Antibody Fv design against a Fibrobacter 4a-hydroxytetrahydrobiopterin dehydratase

Target sequence (residues cited without a prefix): MDLKKMHCSPLSADAKPLNDNEENDLIKELKDWKLNREEVHKLTRTVKTETFPDAINLIGLLARVSQEEQHHPDLHLYYNKLVLDLYSHKAGGLTMNDFILAAKFGELIESVRH

Starting Fv (heavy chain H: and light chain L:, each numbered sequentially): VH: QVQLQESGPGLVAPSQSLSITCTVSGFSLTDYRVNWVRQPPGKGLEWLGMIRQKGKTKYNSALKSRLSISKDNSKSQVFLKMNSLHTDDTARYYCARQNRNALDYWGQGTTVTVSS VL: DIVLTQSPASLSASVGETVTITCRASGNSLLLLAWYQQKQGKSPQLLVYYLDELFDGVPSRFSGSGSGTQYSLKINSLQPDDFGSYYCQHSRKEITFGGGTKLEIK

Predicted complex (target, then binder):
């Protein structure tokens, strides 16, 4: 399965989140994302850039992909530290969309970091 | 306005070292990365390496053992050194500012000929 | 990292024609593709960054597009000043250039 080549799909009104076993299998396909299960299940990744403008430029790239896929992260920016949280609000947890978007974001993050 | 200008030795003997200075104006080296690119006569562009805002460097993996990039932020200068020159290192050498993932401003380039 | 293969290697066209230059990548470039123009004896100049965004001062007759592994630079209504060489560029871990396309005006 190559998540970064897939596309997000609209969720139905009664969409349900993935179960823990599905989450555990899918997280193996991601690099540097953490599965947070303290409250609503989320994918979390922290990115530290060299400068503040680098962080802003990265957000711009992430924004373009988010708009194309019609699925969006929560973004928390602290100077050059960017914290990304992904979950599907409509489902109350993680869906395939969150893992697809995390994989695409991972590719963009690696291109900027190097 | 943004400008970059390369200054190099012109002619260098094989096995010797090349040193080129890129002098920049209109921007700070603490705000932008600077890259080195070369172009052999009649051929395409080859990326050599870059230096980041805080001084970390990255090099073309095929040339890494022979390259060194450094800078002096206070003098607005970036330096390229290449060791163990061969005749196929003959090229026009450019420095270029990186903005986002692209090279938005280039110097005019300086020609280096490696010949006995 | 990513290998870029440009085609055609050279191209002749008349003023007023529309041309398309292709860049094929060995892997998905996403948005990380740029295009440069290099006129004879001059330095390269940025045309397009982030796949399809025009650099400041570049005429709107230039456009970038593509997805997956296939990317294009389109030049509408060629002008005499457009001849020269064109390079695609990918930036991920290293910067990689395509082999170039020489555009000659008939």
């Amino acid at each position: 399965m190559d998540l970064k080549k897939m596309h997000c799909s609209p969720l139905s009104a009664d969409a349900k989140p993935l179960n823990d076993n599905e989450e555990n299998d899918l997280i193996k396909e991601l690099k540097d994302w953490k599965l947070n299960r303290e409250e609503v299940h989320k994918l979390t990744r922290t990115v530290k850039t060299e400068t503040f403008p680098d962080a802003i430029n990265l957000i711009g790239l992430l924004a373009r992909v988010s708009q194309e896929e019609q699925h969006h992260p929560d973004l928390h920016l602290y100077y050059n530290k960017l914290v990304l949280d992904l979950y599907s609000h409509k489902a109350g947890g993680l869906t395939m969309n969150d893992f697809i978007l995390a994989a695409k974001f991972g590719e963009l993050i690696e291109s900027v970091r190097h | 306005q943004v400008q970059l200008q390369e200054s190099g030795p012109g002619l260098v003997a094989p096995s010797q070292s090349l040193s080129i200075t890129c002098t920049v104006s209109g921007f700070s080296l603490t705000d932008y990365r600077v890259n080195w690119v070369r172009q052999p006569p009649g051929k395409g562009l080859e990326w050599l390496g870059m230096i980041r805002q805080k001084g970390k460097t990255k090099y073309n993996s095929a040339l890494k053992s022979r390259l060194s990039i450094s800078k002096d932020n206070s003098k607005s200068q970036v330096f390229l050194k290449m060791n163990s020159l061969h005749t196929d290192d003959t090229a026009r050498y450019y420095c270029a500012r990186q903005n986002r993932n692209a090279l938005d401003y280039w110097g005019q380039g300086t020609t280096v000929t490696v010949s006995s | 990292d990513i290998v870029l293969t440009q085609s055609p290697a050279s191209l002749s066209a008349s003023v007023g024609e529309t041309v398309t230059i292709t860049c094929r990548a060995s892997g998905n470039s996403l948005l990380l593709l740029a295009w440069y123009q290099q006129k004879q004896g001059k330095s390269p100049q940025l045309l397009v960054y982030y796949l399809d965004e025009l650099f400041d001062g570049v005429p709107s007759r230039f456009s970038g597009s593509g997805s997956g592994t296939q990317y294009s630079l389109k030049i509408n209504s060629l002008q005499p000043d457009d001849f020269g060489s064109y390079y695609c560029q990918h930036s991920r871990k290293e910067i990689t250039f395509g082999g170039g396309t020489k555009l000659e005006i008939k």

All structures and outcomes here came from computational prediction, and real binding may differ.

1. Swapping H:asparagine 99 to glutamine and H:asparagine 101 to tyrosine, both in CDR-H3, gave a mutant that was superior by the score. Neither asparagine had engaged the target much. H:Gln99 hydrogen-bonded to Asn57, while H:Tyr101 lay against Asn57, Leu61 and Val112 and hydrogen-bonded to the Leu58 backbone. A ring with a polar tip plausibly suited this partly hydrophobic surface, although the two swaps could not be credited separately. This mutant became the parent.

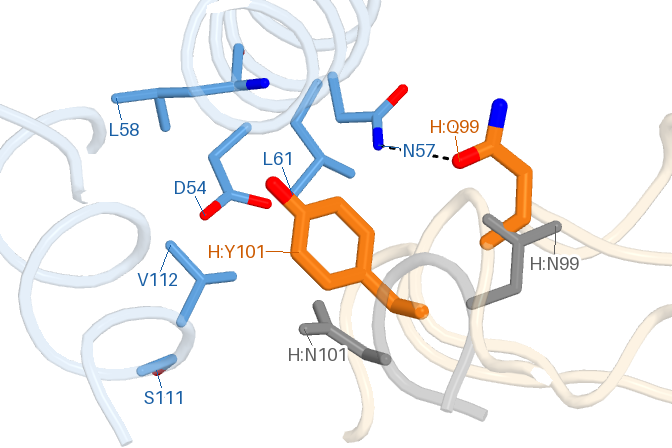
H:asparagine 99 to glutamine and H:asparagine 101 to tyrosine near Asn57, Leu58, Leu61 and Val112, with old side chains gray, new ones orange and target residues blue. Each close-up shows one of several predicted models, with close polar atoms joined by dashes; the text follows the consensus of the predictions, so the two can differ.

2. With L:leucine 31 to phenylalanine in CDR-L1, the mutant was superior to its parent. The leucine had touched Leu61 and Arg64, whereas the ring lay along Arg64, Val65 and Glu68. Its broad face probably covered more of the helix, including the nonpolar stems of the charged residues. The swap was kept.

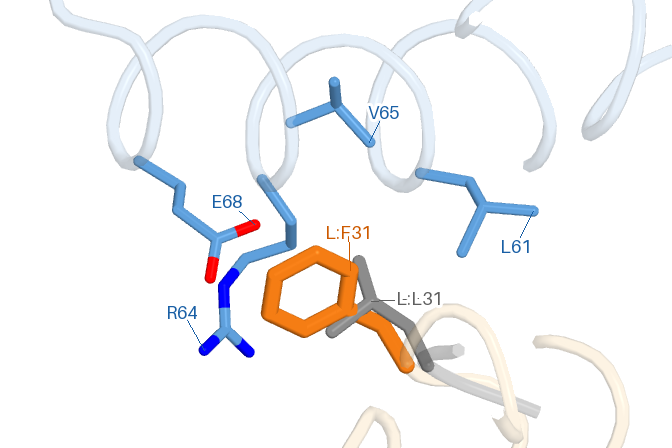
L:leucine 31 to phenylalanine beside Leu61, Arg64, Val65 and Glu68.

3. The combination of H:arginine 52 to tyrosine, H:lysine 56 to arginine and L:lysine 93 to leucine scored as inferior. In CDR-H2, H:Tyr52 preserved the contacts with His114 but could not form the salt bridge to Glu50, and H:Arg33 lost its own bridge to that residue. H:Arg56 supplied a new one, and L:Leu93 in CDR-L3 made a backbone hydrogen bond with Ser111. The net loss of charge pairing may have mattered, but no single swap could be blamed. The parent stayed.

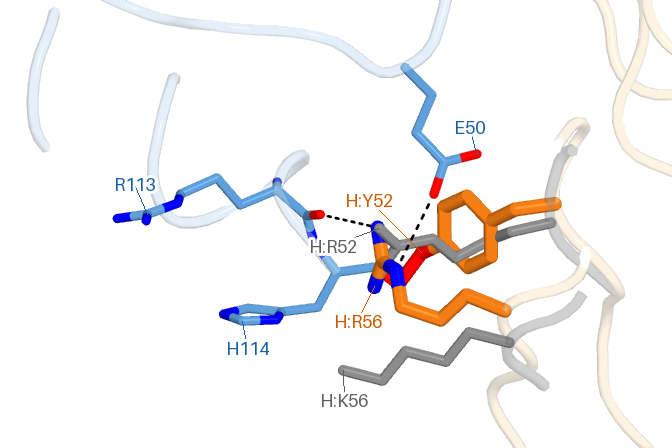
H:arginine 52 to tyrosine and H:lysine 56 to arginine near Glu50, Arg113 and His114.

4. Together, H:lysine 56 to arginine, L:arginine 92 to valine and L:lysine 93 to arginine left the score about level. L:Val92 gave up a salt bridge to Glu107 and hydrogen bonds to Ser111 and His114. L:Arg93 gained a backbone hydrogen bond with Ser111, while H:Arg56 found no stable partner. Either the L:Arg92 contacts were worth little or the other swaps compensated. None was retained.

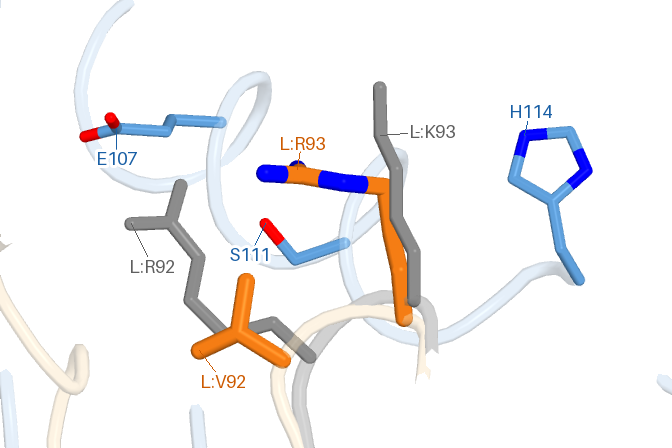
L:arginine 92 to valine and L:lysine 93 to arginine near Glu107, Ser111 and His114.

5. On its own, L:lysine 93 to arginine was comparable to the parent and was not adopted. The lysine had only grazed Ser111 and His114. The mutant gained a backbone hydrogen bond with Ser111, which required no particular side chain, and lost two heavy-chain contacts with His114, perhaps an even trade.

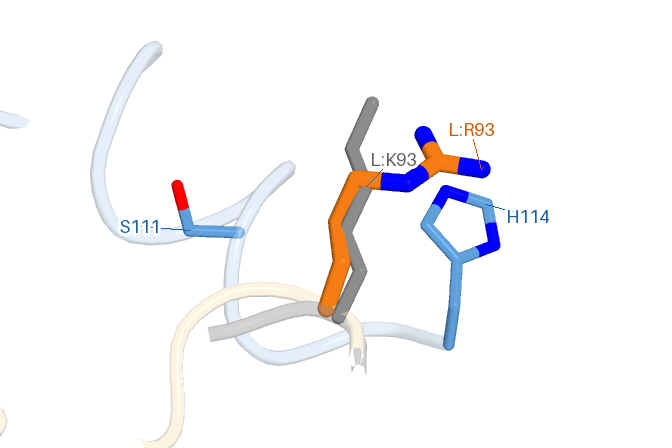
L:lysine 93 to arginine beside Ser111 and His114.

6. Two swaps in CDR-L2, L:tyrosine 50 to tryptophan and L:aspartate 52 to tryptophan, produced an inferior mutant. L:Trp50 rested on Gly60, Leu61 and Arg64 but lacked the tyrosine's hydrogen bonds to Asn57 and Arg64. L:Trp52 made no lasting contact where the aspartate had formed a salt bridge with Arg64. Added bulk seemed a poor substitute for these polar interactions, and both swaps were dropped.

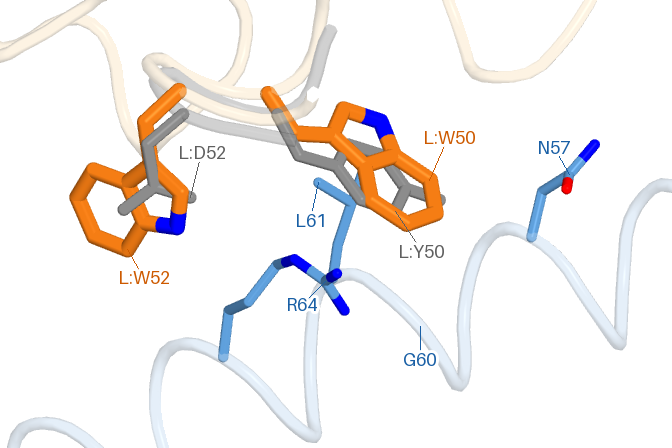
L:tyrosine 50 to tryptophan and L:aspartate 52 to tryptophan near Asn57, Gly60, Leu61 and Arg64.

7. A mutant carrying H:glutamine 53 to arginine, H:tyrosine 101 to lysine and L:leucine 30 to arginine was inferior by the score. It formed new salt bridges, from H:Arg53 to Glu50 and Asp54 and from L:Arg30 to Glu107. However, H:Lys101 abandoned the tyrosine's contacts with Asn57, Leu58 and Leu61, L:Arg30 sat near the like-charged Lys104, and H:Arg52 lost hold of Glu50. Any of these costs could have outweighed the new pairs. The parent was unchanged.

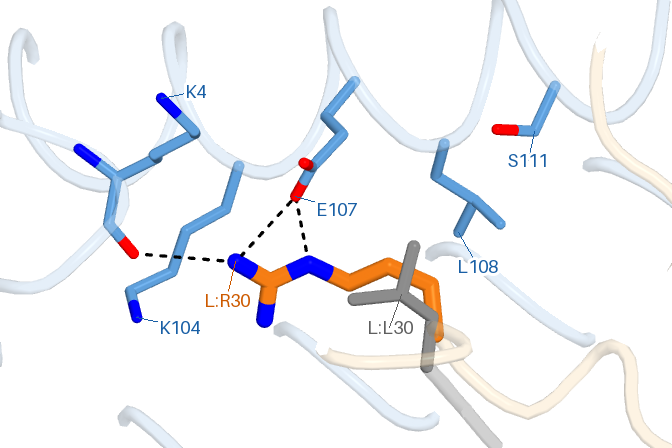
L:leucine 30 to arginine near Lys4, Lys104, Glu107 and Leu108.

8. The single swap H:arginine 52 to serine proved superior. The arginine had formed a salt bridge with Glu50 and reached His114, while the serine made only a hydrogen bond to Glu50. Alongside it, the H:Gln53 backbone gained a hydrogen bond to Glu50, and H:Lys58 settled against Arg113 despite their like charges. A small polar side chain may have let CDR-H2 sit closer to the target loop. This became the new parent.

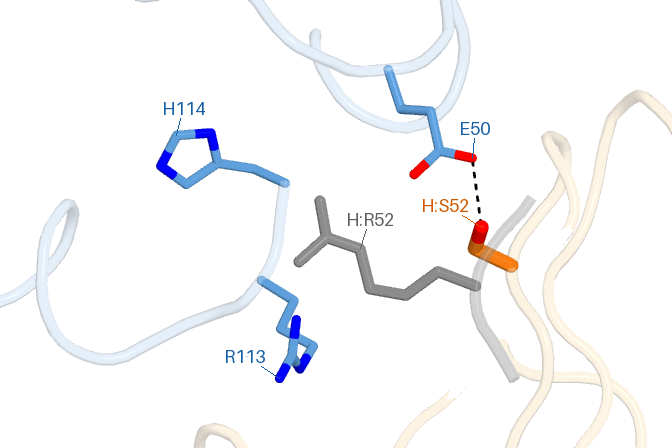
H:arginine 52 to serine near Glu50, Arg113 and His114.

9. By the score, H:glutamine 53 to glutamate was far inferior. The glutamine had hydrogen-bonded to Thr51 and Asp54, and through its backbone to Glu50. Glutamate, almost identical in shape, lost all these bonds and put a negative charge beside Glu50 and Asp54. Repulsion and the loss of the amide donor were the likely causes, and two CDR-H3 hydrogen bonds disappeared as well. The glutamine stayed.

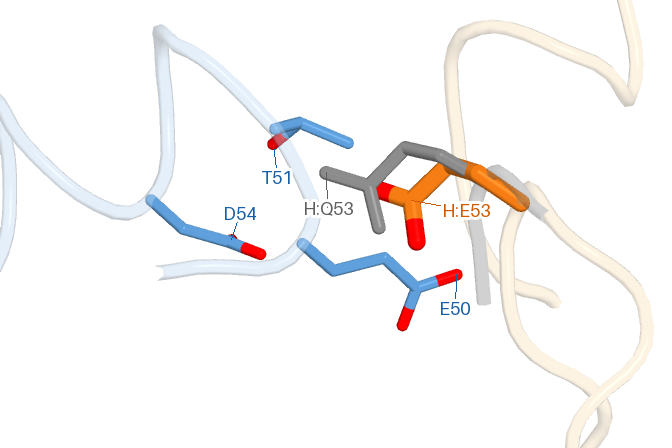
H:glutamine 53 to glutamate beside Glu50, Thr51 and Asp54.

10. Repeated on the current parent, L:lysine 93 to arginine was inferior. Here the lysine already had the backbone hydrogen bond with Ser111, and the arginine only brushed that residue. The H:Gln53 bond to Glu50 and the H:Lys58 contact with Arg113 also went. A swap that had been neutral earlier apparently disturbed the arrangement that came with H:Ser52, so it was discarded.

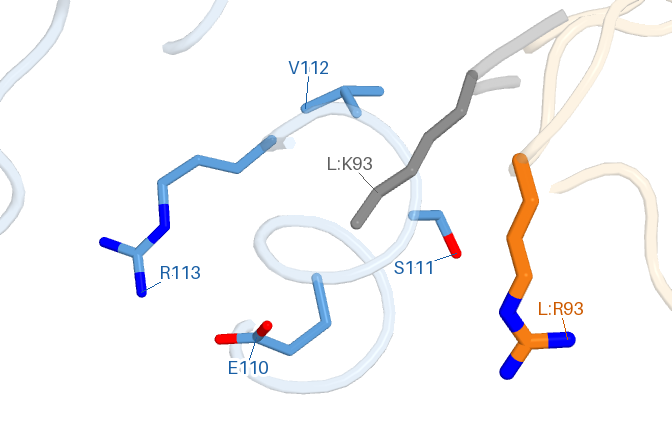
L:lysine 93 to arginine near Glu110, Ser111, Val112 and Arg113.

11. Pairing L:phenylalanine 31 to leucine with L:lysine 93 to arginine gave a far inferior mutant. L:Leu31 still touched Arg64 but no longer reached Val65 or Glu68, and L:Arg93 again lacked the bond to Ser111. Since the arginine alone had cost less, removing the ring probably accounted for the further drop. The parent was retained.

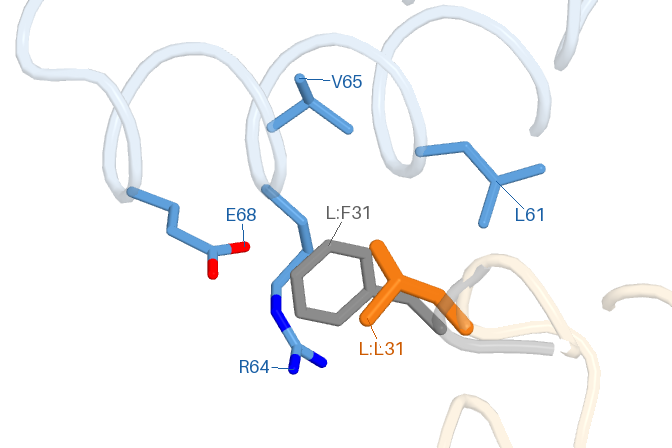
L:phenylalanine 31 to leucine beside Leu61, Arg64, Val65 and Glu68.

12. The CDR-H2 swap H:lysine 58 to arginine was on a par with the parent. Both side chains leaned on Arg113 and held a positive charge close to it, so little changed chemically. The lysine was kept.

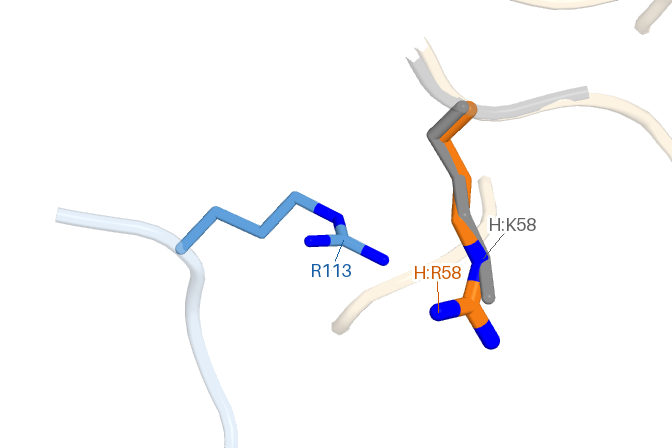
H:lysine 58 to arginine beside Arg113.

13. Combining H:arginine 33 to phenylalanine, L:leucine 30 to proline and L:leucine 32 to histidine was far inferior by the score. The mutant could not be placed reliably on the target, so its contacts were unknown. In the parent, H:Arg33 in CDR-H1 had formed salt bridges with Glu50 and Asp54, L:Leu30 had covered Glu107 and Leu108, and L:Leu32 had touched Leu61 and Val112. Losing the charge, constraining CDR-L1 with proline or putting a polar ring on a hydrophobic patch could each have contributed. All three swaps were dropped.

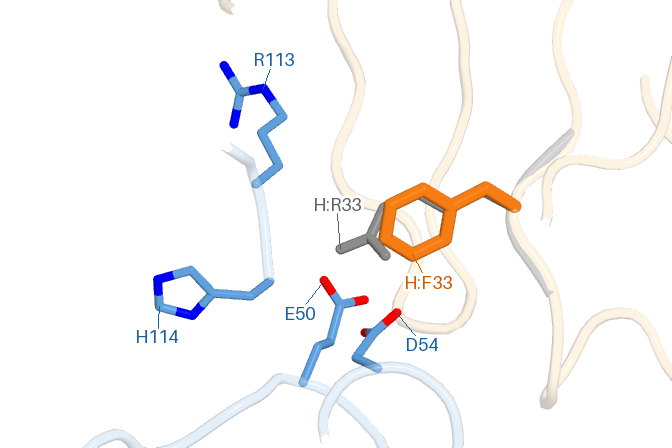
H:arginine 33 to phenylalanine, with the mutant laid onto the parent's pose, near Glu50, Asp54, Arg113 and His114.

14. Changing L:phenylalanine 31 to methionine yielded a far inferior score. Like leucine, methionine reached Arg64 but missed Val65 and Glu68, and the CDR-H3 hydrogen bonds to Asn57 and Leu58 were also lost. Hydrophobicity alone appeared insufficient at this position, with the flat, rigid ring the likelier asset. The phenylalanine stayed.

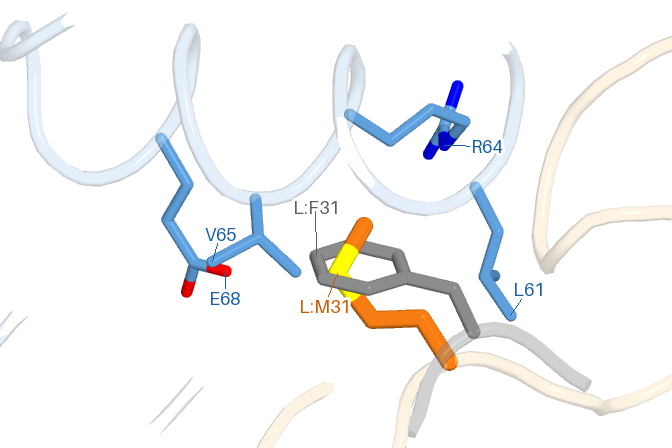
L:phenylalanine 31 to methionine beside Leu61, Arg64, Val65 and Glu68.

15. The mutant with H:lysine 56 to arginine, H:arginine 100 to alanine and L:tyrosine 50 to leucine was superior by the score. H:Arg56 formed a salt bridge with Glu50, which the lysine had scarcely touched, and H:Ala100 fitted against Asn57, which the arginine had only skimmed. L:Leu50 kept the backbone hydrogen bond to Arg64 but gave up Asn57 and Gly60. Also lost were the H:Gln99 bond to Asn57, the L:Phe31 contact with Glu68 and the L:Glu53 salt bridge with Arg64. The contacts therefore did not fully explain the gain, and H:Arg56 had appeared in two earlier mutants that brought none. All three swaps were carried forward.

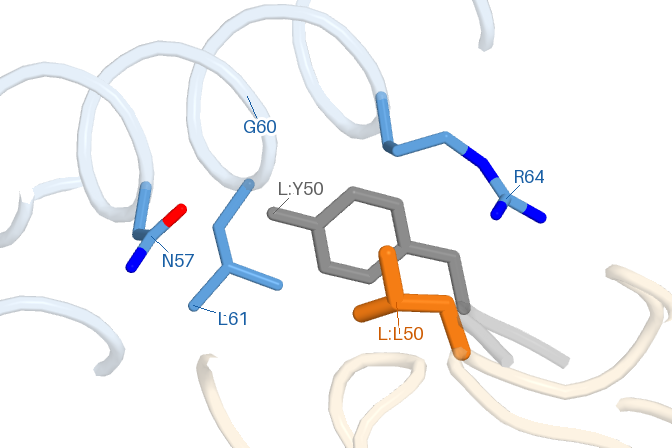
L:tyrosine 50 to leucine near Asn57, Gly60, Leu61 and Arg64.

Mutant 15 was the best design overall, far superior to the start by the score and with a confidently predicted interface. It accumulated the swaps of mutants 1, 2, 8 and 15.

Final Fv: VH: QVQLQESGPGLVAPSQSLSITCTVSGFSLTDYRVNWVRQPPGKGLEWLGMISQKGRTKYNSALKSRLSISKDNSKSQVFLKMNSLHTDDTARYYCARQQAYALDYWGQGTTVTVSS VL: DIVLTQSPASLSASVGETVTITCRASGNSLFLLAWYQQKQGKSPQLLVYLLDELFDGVPSRFSGSGSGTQYSLKINSLQPDDFGSYYCQHSRKEITFGGGTKLEIK

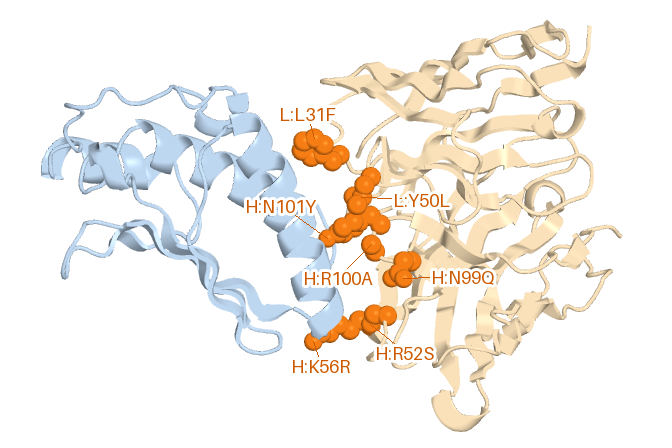
The whole final complex, with the target pale blue, the binder pale orange and side chains that differ from the start as orange spheres.

Around the target's acidic Glu50 and Asp54, the predictions favored positive charges and hydrogen-bond donors: H:Arg33, H:Arg56, a neutral H:Gln53 and a small H:Ser52. On the helical face they favored aromatic rings, with H:Tyr101 over Asn57, Leu61 and Val112 and L:Phe31 along Arg64 and Val65. The best design also retained L:Leu30 and L:Leu32 on the neighboring hydrophobic surface, L:Asp52 paired with Arg64, and L:Lys93 bonded through its backbone to Ser111, although the two leucines and the aspartate were only ever changed in combination.

The predictions most clearly disfavored an acid at H:53 and leucine or methionine at L:31, and also arginine at L:93 once H:Ser52 was present. Paired tryptophans in CDR-L2 fared poorly, as did a mutant that gained salt bridges while giving up the H:Tyr101 ring.